# Substitutions in a nanobody against a bacterial GIY-YIG nuclease family protein

The target was a bacterial protein of the GIY-YIG nuclease family, or possibly one domain of it.

Target sequence: MYYVYILQSKKNQSLYIGYTTDIEKRLTEHNSGKSQATRPFRPYELIYYEAFVNMKDAKSREEYLKSGWGRRTINKMLKNYFL

The binder was a 115-residue nanobody, numbered here sequentially along the chain and not by an antibody scheme.

Starting sequence: QVQLQESGGGLVQPGGSLRLSCAASGSSFSDYLLGWYRQPPGKQREWVATITSYGKTNYADSVKGRFAISRDNAKNTVYLQMNDLKPEDTAVYYCNADDFGDNSWGQGTQVTVSS

Co-folded model of the target and the binder:
Amino acid sequence: MYYVYILQSKKNQSLYIGYTTDIEKRLTEHNSGKSQATRPFRPYELIYYEAFVNMKDAKSREEYLKSGWGRRTINKMLKNYFL
Amino acid sequence: QVQLQESGGGLVQPGGSLRLSCAASGSSFSDYLLGWYRQPPGKQREWVATITSYGKTNYADSVKGRFAISRDNAKNTVYLQMNDLKPEDTAVYYCNADDFGDNSWGQGTQVTVSS
């Protein structure tokens, strides 16, 4: 399975959107400081993920979620979490 | 990308108050996570406060209870109300809009807390 996931910083609330084949391993890597992009605002929490059989579908979804329309989608689908 | 402009900085005595404003231009302001960061003299930029698109706030421990972040989506503006200011709050304050790692920053506004 190919996953597209969303993390939120417990510190500054910032969102990180990523792609992986192993969510638990990748989350551990982020929170242990192995990613420069997420290192300063650890710890992060997994708040959403999607699973795909096809890698290209997962990559296309990652690109969409990082777009302006994707931001709108995230705010709507996780509205109760962000309230 | 959002363009940001801070204002409202100045010189203030300890215990005083200031209100910072950050005007934004660009579409979809209401969809952004917005924040304030500061850079004290000789130090790295540090997080101060954030507010989500739905209004949920979070603060650095050093400013909790003294600072309040707010947003006015009709005016495309984010504010930082700073009360009970201390010399350690002296810094250049920056407005930020989170864009999933490709963040937008303002030019900064100087806040100096000195007797």

The site combined a loop and strand of the target, from Lys10 to Ile17, with a mostly helical region between Leu65 and Leu83. Every structure and binding effect described here was predicted by computation, not measured.

At the start, the binder's CDR1 lay against the target's Arg71, while CDR2 reached Asn12, Gln13, Asn75 and the chain's end. CDR3 contributed a salt bridge and an aromatic ring near Arg71. The binder's framework residues Tyr37 and Trp47 met the target's Asn12 loop.

## 1. D31K, L33M, S53N and N58E

With D31K, L33M, S53N and N58E, predicted affinity fell far below that of the starting design. The binder's Asp31 and Ser53 had hydrogen-bonded to the target's Asn75, while its Leu33 and Asn58 had rested on Gln13. The mutant had no reliable pose. A lysine beside the target's Arg71 may have been repelled, but four simultaneous substitutions left the cause open.

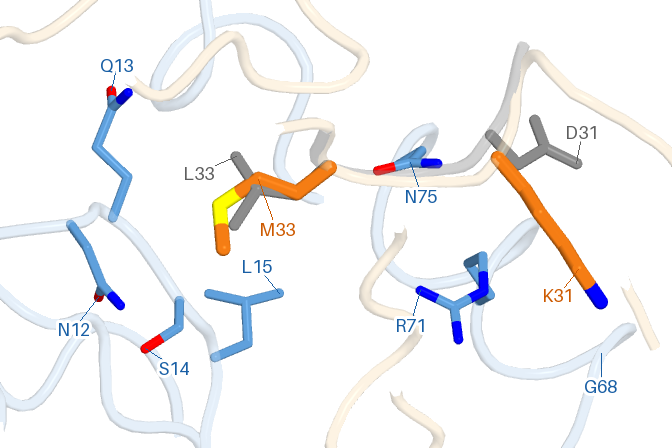
D31K and L33M are overlaid on the earlier pose near the target's Gln13, Arg71 and Asn75, with old side chains gray, new ones orange and target residues blue. Dashes in these pictures mark polar contacts in a single prediction; only those that persist from model to model count as bonds in the text.

## 2. S53Y and D98E

The mutant carrying S53Y and D98E was expected to be a much weaker binder than the starting design. The binder's Ser53 had hydrogen-bonded to the target's Asn75, and its Asp98 had touched Ser14 and made a backbone hydrogen bond to Arg71. Both replacements were larger, so crowding was plausible, but no dependable model of the complex emerged.

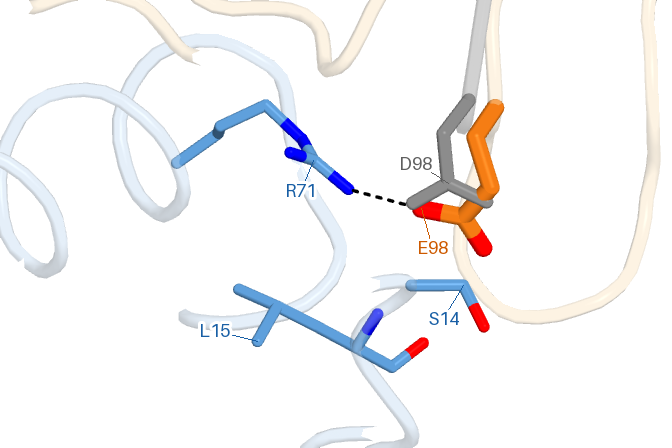
D98E is shown with the target's Ser14, Leu15 and Arg71.

## 3. S28G, D99W, F100A and G101Q

Together, S28G, D99W, F100A and G101Q were computed to be favorable, and this mutant became the current lead.

The binder's Phe100 had covered a target patch formed by Leu15, Ile17, Lys66, Arg71 and Ile74. Trp99 took over that patch and hydrogen-bonded to the target's Leu65 backbone, while Ala100 retained only Ile17. Tryptophan probably suited the spot because its ring could cover aliphatic groups, including the stems of lysine and arginine, while its NH bonded to a carbonyl.

The binder's Gln101, replacing a glycine with no steady contact, lay against the target's Tyr16 and bonded to the Ile17 backbone. Its Gly28 only grazed Arg71, and its Tyr32 gained a hydrogen bond there. The costs were the binder's Asp99 salt bridge to Arg71 and the earlier Asp98 contacts. No single substitution could claim the gain.

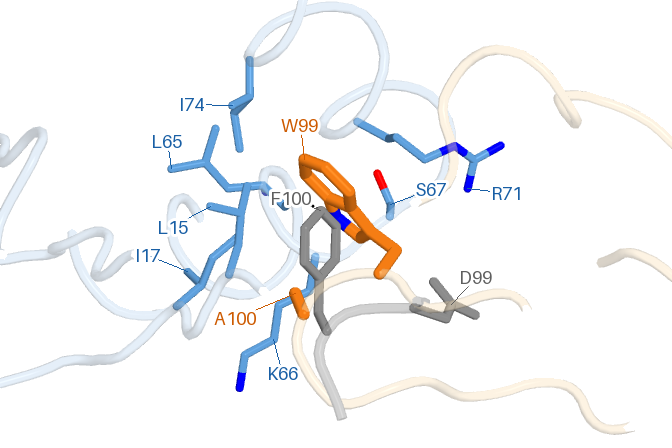
D99W and F100A are shown among the target's Leu15, Ile17, Leu65, Lys66, Arg71 and Ile74.

## 4. G28K and L33E

G28K with L33E sent computed binding sharply down from the current lead. The binder's Gly28 had been at the edge of the target's Arg71, and its Leu33 had sat on Gln13 and Ser14. The mutant could not be placed with confidence. Burying a glutamate or bringing lysine near arginine could each have been costly.

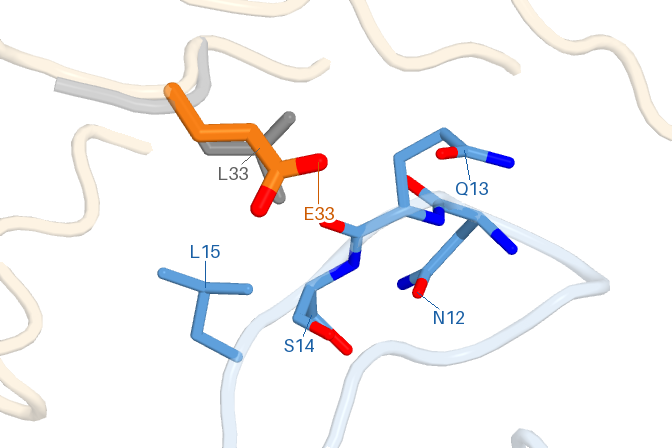
L33E is overlaid on the earlier pose beside the target's Asn12, Gln13, Ser14 and Leu15.

## 5. L33W

L33W alone was computed to be strongly unfavorable. Where the binder's leucine had met the target's Gln13 and Ser14, tryptophan reached Leu15 and Phe82 and hydrogen-bonded to Asn75. The binder's Asp31 also gained a salt bridge to Arg72, but its Tyr32 lost the bond to Arg71, its Thr52 left Gln13 and its Asn58 lost a bond to the Lys11 backbone. The large ring apparently made its contacts by unseating its neighbors.

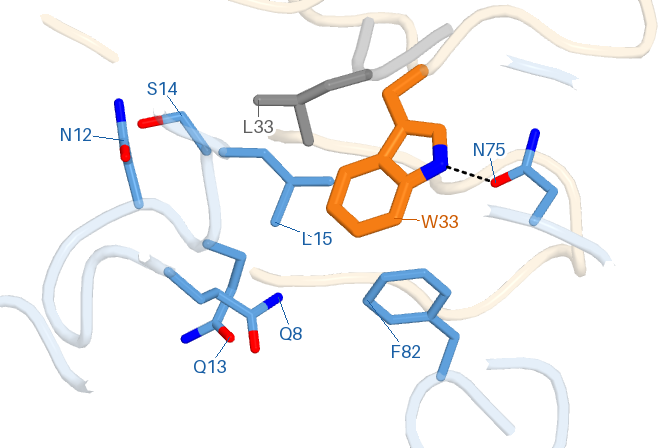
L33W is shown with the target's Gln13, Ser14, Leu15, Asn75 and Phe82.

## 6. Y32G and Y54R

Predicted affinity fell with Y32G and Y54R. The binder's Tyr32 had both leaned on and hydrogen-bonded to the target's Arg71, and glycine kept no steady contact. Its Tyr54 had bonded to the target's Asn75 backbone and nestled against Lys79, Phe82 and Leu83, whereas arginine only brushed the last two. The binder's Trp99 also lost the target's Ile17. Removing either aromatic surface could have explained the drop.

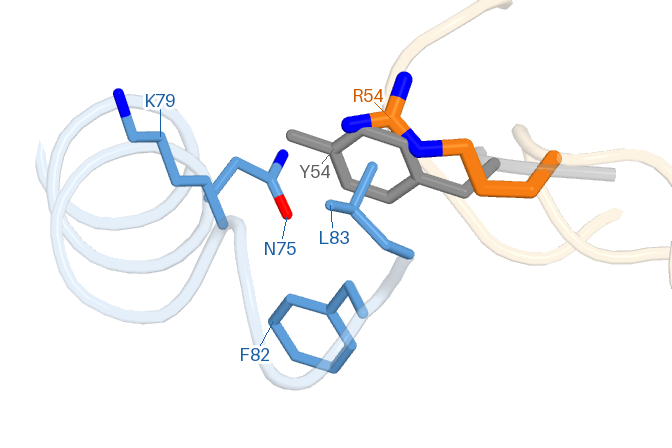
Y54R is shown near the target's Asn75, Lys79, Phe82 and Leu83.

## 7. D31I and Y54F

Combining D31I and Y54F gave what was expected to be a weaker binder than the current lead. The binder's Ile31 still touched the target's Arg71, but the backbone hydrogen bond from position 31 to Asn75 was gone. Its Phe54 lay against Asn75, Phe82 and Leu83, without a hydroxyl to bond to the Asn75 backbone. The loss of polar anchoring seemed a likely cause, though the two effects were not separated.

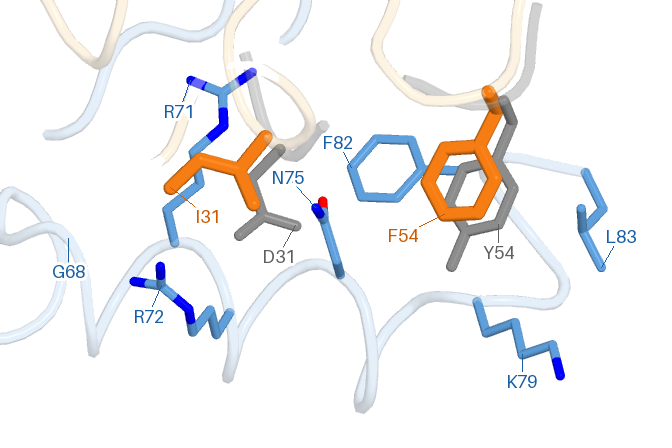
Y54F and D31I are shown with the target's Arg71, Asn75, Lys79, Phe82 and Leu83.

## 8. D31L and N58G

Computed binding went down for D31L plus N58G. The binder's Leu31 spread over the target's Arg71, Arg72 and Asn75 but, like isoleucine, lacked the backbone bond to Asn75. Its Gly58 gave up asparagine's bond to the Lys11 backbone and only skimmed Lys11 and Gln13. The binder's Tyr54 also lost the target's Lys79. The added nonpolar contact apparently did not cover these losses.

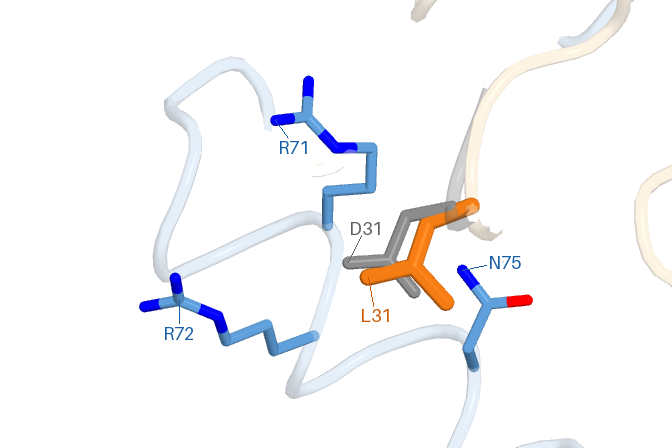
D31L is shown beside the target's Arg71, Arg72 and Asn75.

## 9. T52N

T52N raised predicted affinity and was carried forward in the current lead. The binder's Thr52 had rested against the target's Gln13, while asparagine hydrogen-bonded to the backbone of Phe82. Its amide reaches farther than threonine's hydroxyl, which probably let it tie CDR2 to the target's C-terminal end. Here the gain belonged to one substitution.

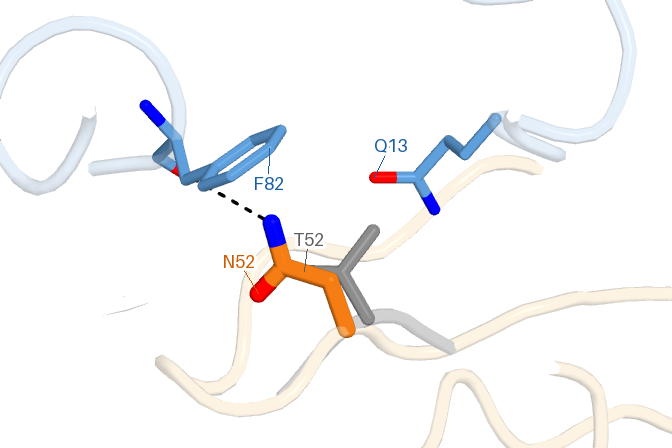
T52N is shown with the target's Gln13 and Phe82.

## 10. L33T and W99Q

The L33T and W99Q mutant was expected to be a far weaker binder than the current lead. The binder's Thr33 left the target's Gln13 and Ser14 and scarcely reached Arg71. Its Gln99 only grazed Lys66 and Arg71, abandoning the hydrophobic patch and the Leu65 bond.

The binder's Asp98 picked up the target's Ser14 and Leu15, and its Asp31 touched Arg72, but its Tyr32 and Thr50 lost contacts. The smaller polar side chains probably could not replace the lost nonpolar surface.

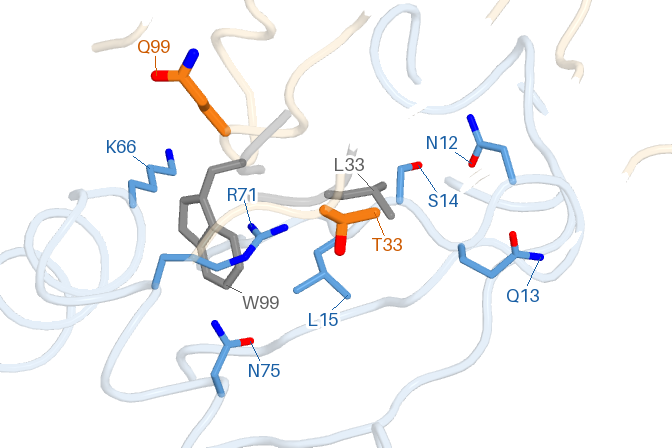
W99Q and L33T are shown with the target's Gln13, Ser14, Leu15, Lys66 and Arg71.

## 11. L33H, T50L, N52S and K56N

L33H, T50L, N52S and K56N were jointly computed to be very unfavorable. The binder's Thr50 had hydrogen-bonded to the target's Asn12 and Gln13, its Lys56 backbone to Gln13, and its Asn52 to the Phe82 backbone, with its Leu33 lying on Gln13 and Ser14. No trustworthy pose remained. Leucine at position 50 had no hydroxyl to offer this polar network, though any of the four could have contributed.

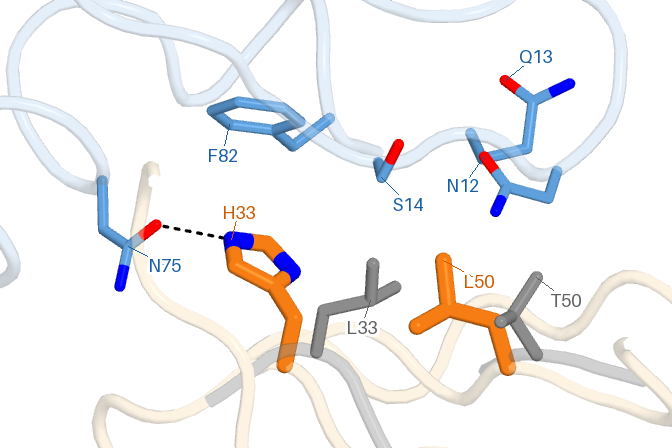
T50L and L33H are shown near the target's Asn12, Gln13 and Ser14.

## 12. N58A

N58A left predicted affinity essentially unchanged and was not kept. The binder's Ala58 still touched the target's Gln13 but lost asparagine's bonds to the Lys10 and Lys11 backbone, and its Tyr37 lost contact with Phe41. Those hydrogen bonds may have been worth little more than the bonds to water they replaced.

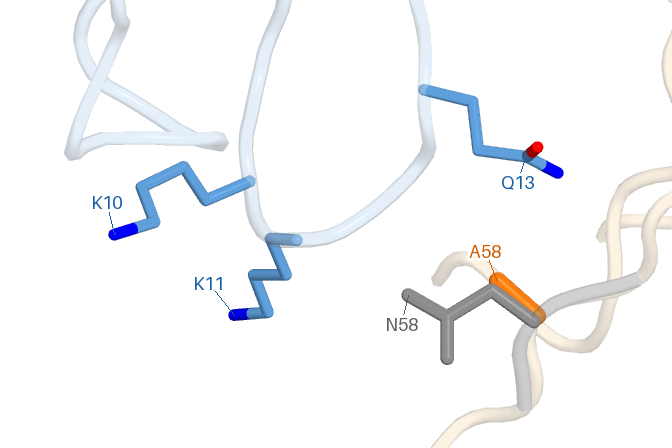
N58A is shown with the target's Lys10, Lys11 and Gln13.

## 13. W99Y

With W99Y, computed binding stayed about level, and the current lead kept its tryptophan. The binder's Tyr99 retained the target's Ile17, Lys66 and Arg71 and the bond to the Leu65 backbone, though it missed Leu15 and Ile74. A smaller ring with a hydrogen-bond donor seemed sufficient in this loop context.

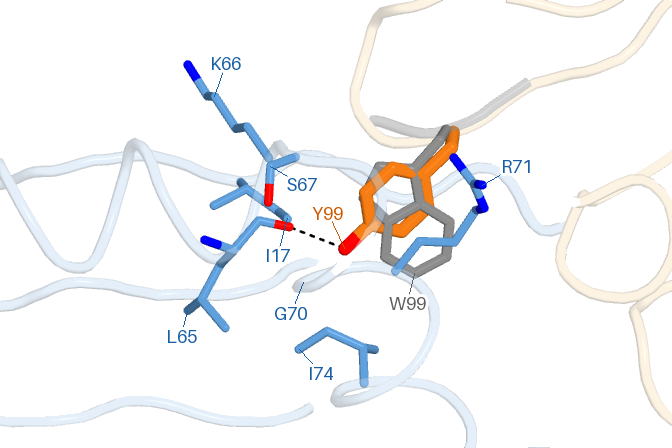
W99Y is shown among the target's Ile17, Leu65, Lys66, Arg71 and Ile74.

## 14. G28S, N58R, W99Y and Q101G

Predicted affinity dropped when G28S, N58R, W99Y and Q101G were combined. The binder's Gly101 lost glutamine's hold on the target's Tyr16 and Ile17, and its Tyr99 now touched only Gly68 and Arg71. Its Ser28 made no steady contact, and its Tyr32 came off Arg71. The binder's Arg58 kept the target's Lys10 backbone and Gln13.

Since W99Y alone had been neutral, the other substitutions were implicated. One reading was that Gln101 had helped hold CDR3 over the patch.

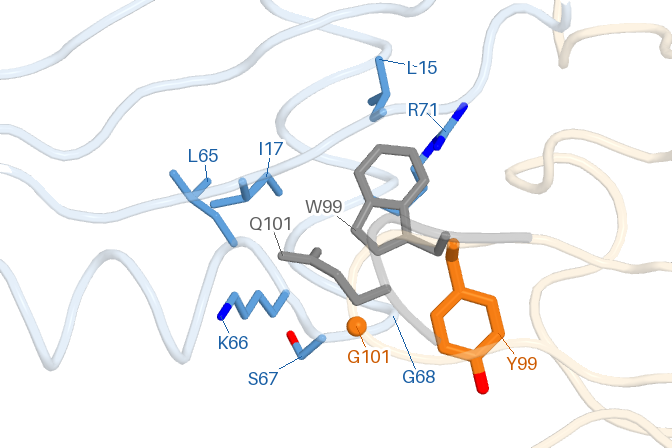
W99Y and Q101G are shown with the target's Ile17, Leu65, Lys66, Gly68 and Arg71.

## 15. N58R

On its own, N58R was computed to be roughly neutral and was not carried forward. The binder's Arg58 bonded to the target's Lys10 backbone and touched Gln13. The Lys11 bond went, as did a bond from the binder's Thr50 backbone to Gln13. Tolerance of both alanine and arginine suggested a permissive position, and pointed to position 28 or 101 in the previous mutant's drop.

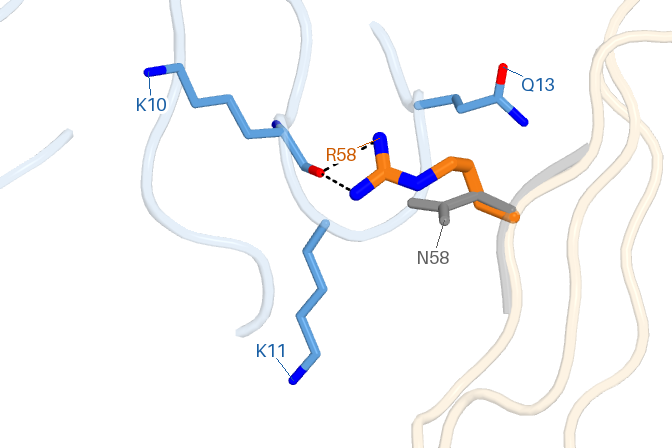
N58R is shown beside the target's Lys10, Lys11 and Gln13.

## 16. Y32I and N52V

Computed binding went down steeply with Y32I and N52V. The binder's Ile32 touched the target's Arg71 without tyrosine's hydrogen bond. Its Val52 lost the Phe82 backbone bond and rested on Gln13, as the similarly shaped threonine had. The binder's Tyr37 and Thr50 also lost contacts with the target's Asn12 and Gln13, suggesting that the disturbance spread across the interface.

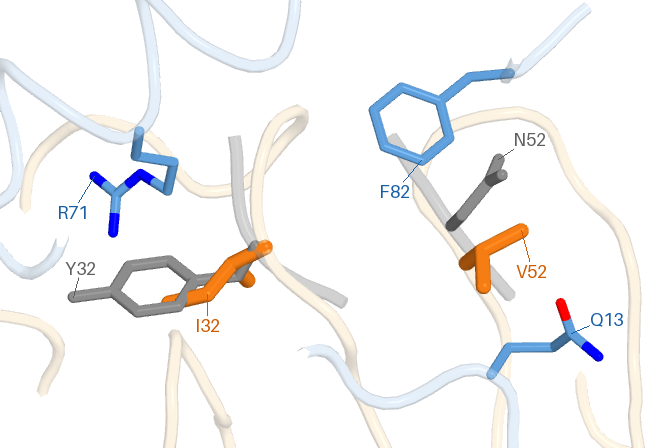
Y32I and N52V are shown with the target's Gln13, Arg71 and Phe82.

## 17. D31T and D98N

The mutant with D31T and D98N was expected to be a stronger binder and replaced the current lead. The binder's Thr31 traded aspartate's salt bridge with the target's Arg72 for a hydrogen bond to Arg71. Unlike isoleucine and leucine, it preserved the backbone bond to Asn75. The binder's Asn98 only brushed the target's Ser14 and Leu15, just as aspartate had, so the contacts revealed no role for it. Neither substitution was tested alone.

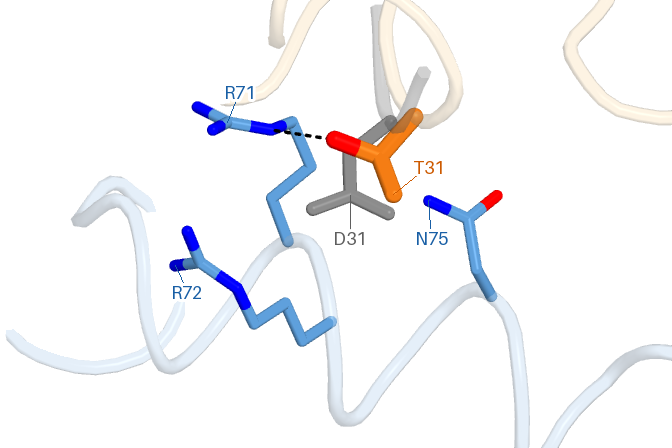
D31T is shown with the target's Arg71, Arg72 and Asn75.

## The best design and what the target wanted

Mutant 17 was the best overall, with a confidently modelled interface and a predicted affinity far above the start. It carried S28G, D31T, T52N, D98N, D99W, F100A and G101Q.

Final sequence: QVQLQESGGGLVQPGGSLRLSCAASGSGFSTYLLGWYRQPPGKQREWVATINSYGKTNYADSVKGRFAISRDNAKNTVYLQMNDLKPEDTAVYYCNANWAQDNSWGQGTQVTVSS

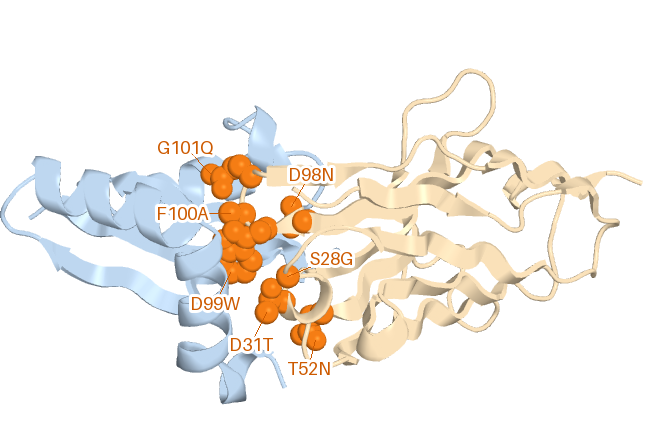
The whole final complex is shown with the target pale blue, the binder pale orange and the side chains that differ from the start as orange spheres.

The predictions favored an aromatic hydrogen-bond donor, tryptophan or tyrosine, at binder position 99, covering the target's patch around Ile17, Lys66 and Arg71 and bonding to the Leu65 backbone. In the best design, the binder's small Ala100 and its Gln101 sat alongside, the latter reaching the target's Tyr16 and Ile17.

Around the target's Arg71 and Asn75, they favored small polar side chains at binder positions 31 and 53 and tyrosines at 32 and 54, although this evidence came from combined substitutions. The binder's Asn52, reaching the target's Phe82 backbone, had direct support. Its Thr50, Tyr37 and Trp47 held the target's Asn12 loop, while its position 58 accepted alanine or arginine.

The predictions argued for keeping the binder's Leu33: tryptophan alone was very unfavorable there, and every other mutant that replaced it also fared much worse. They likewise discouraged stripping the binder's aromatic rings from positions 32, 54 and 99, or exchanging its polar residues at 31, 50 and 52 for purely nonpolar ones.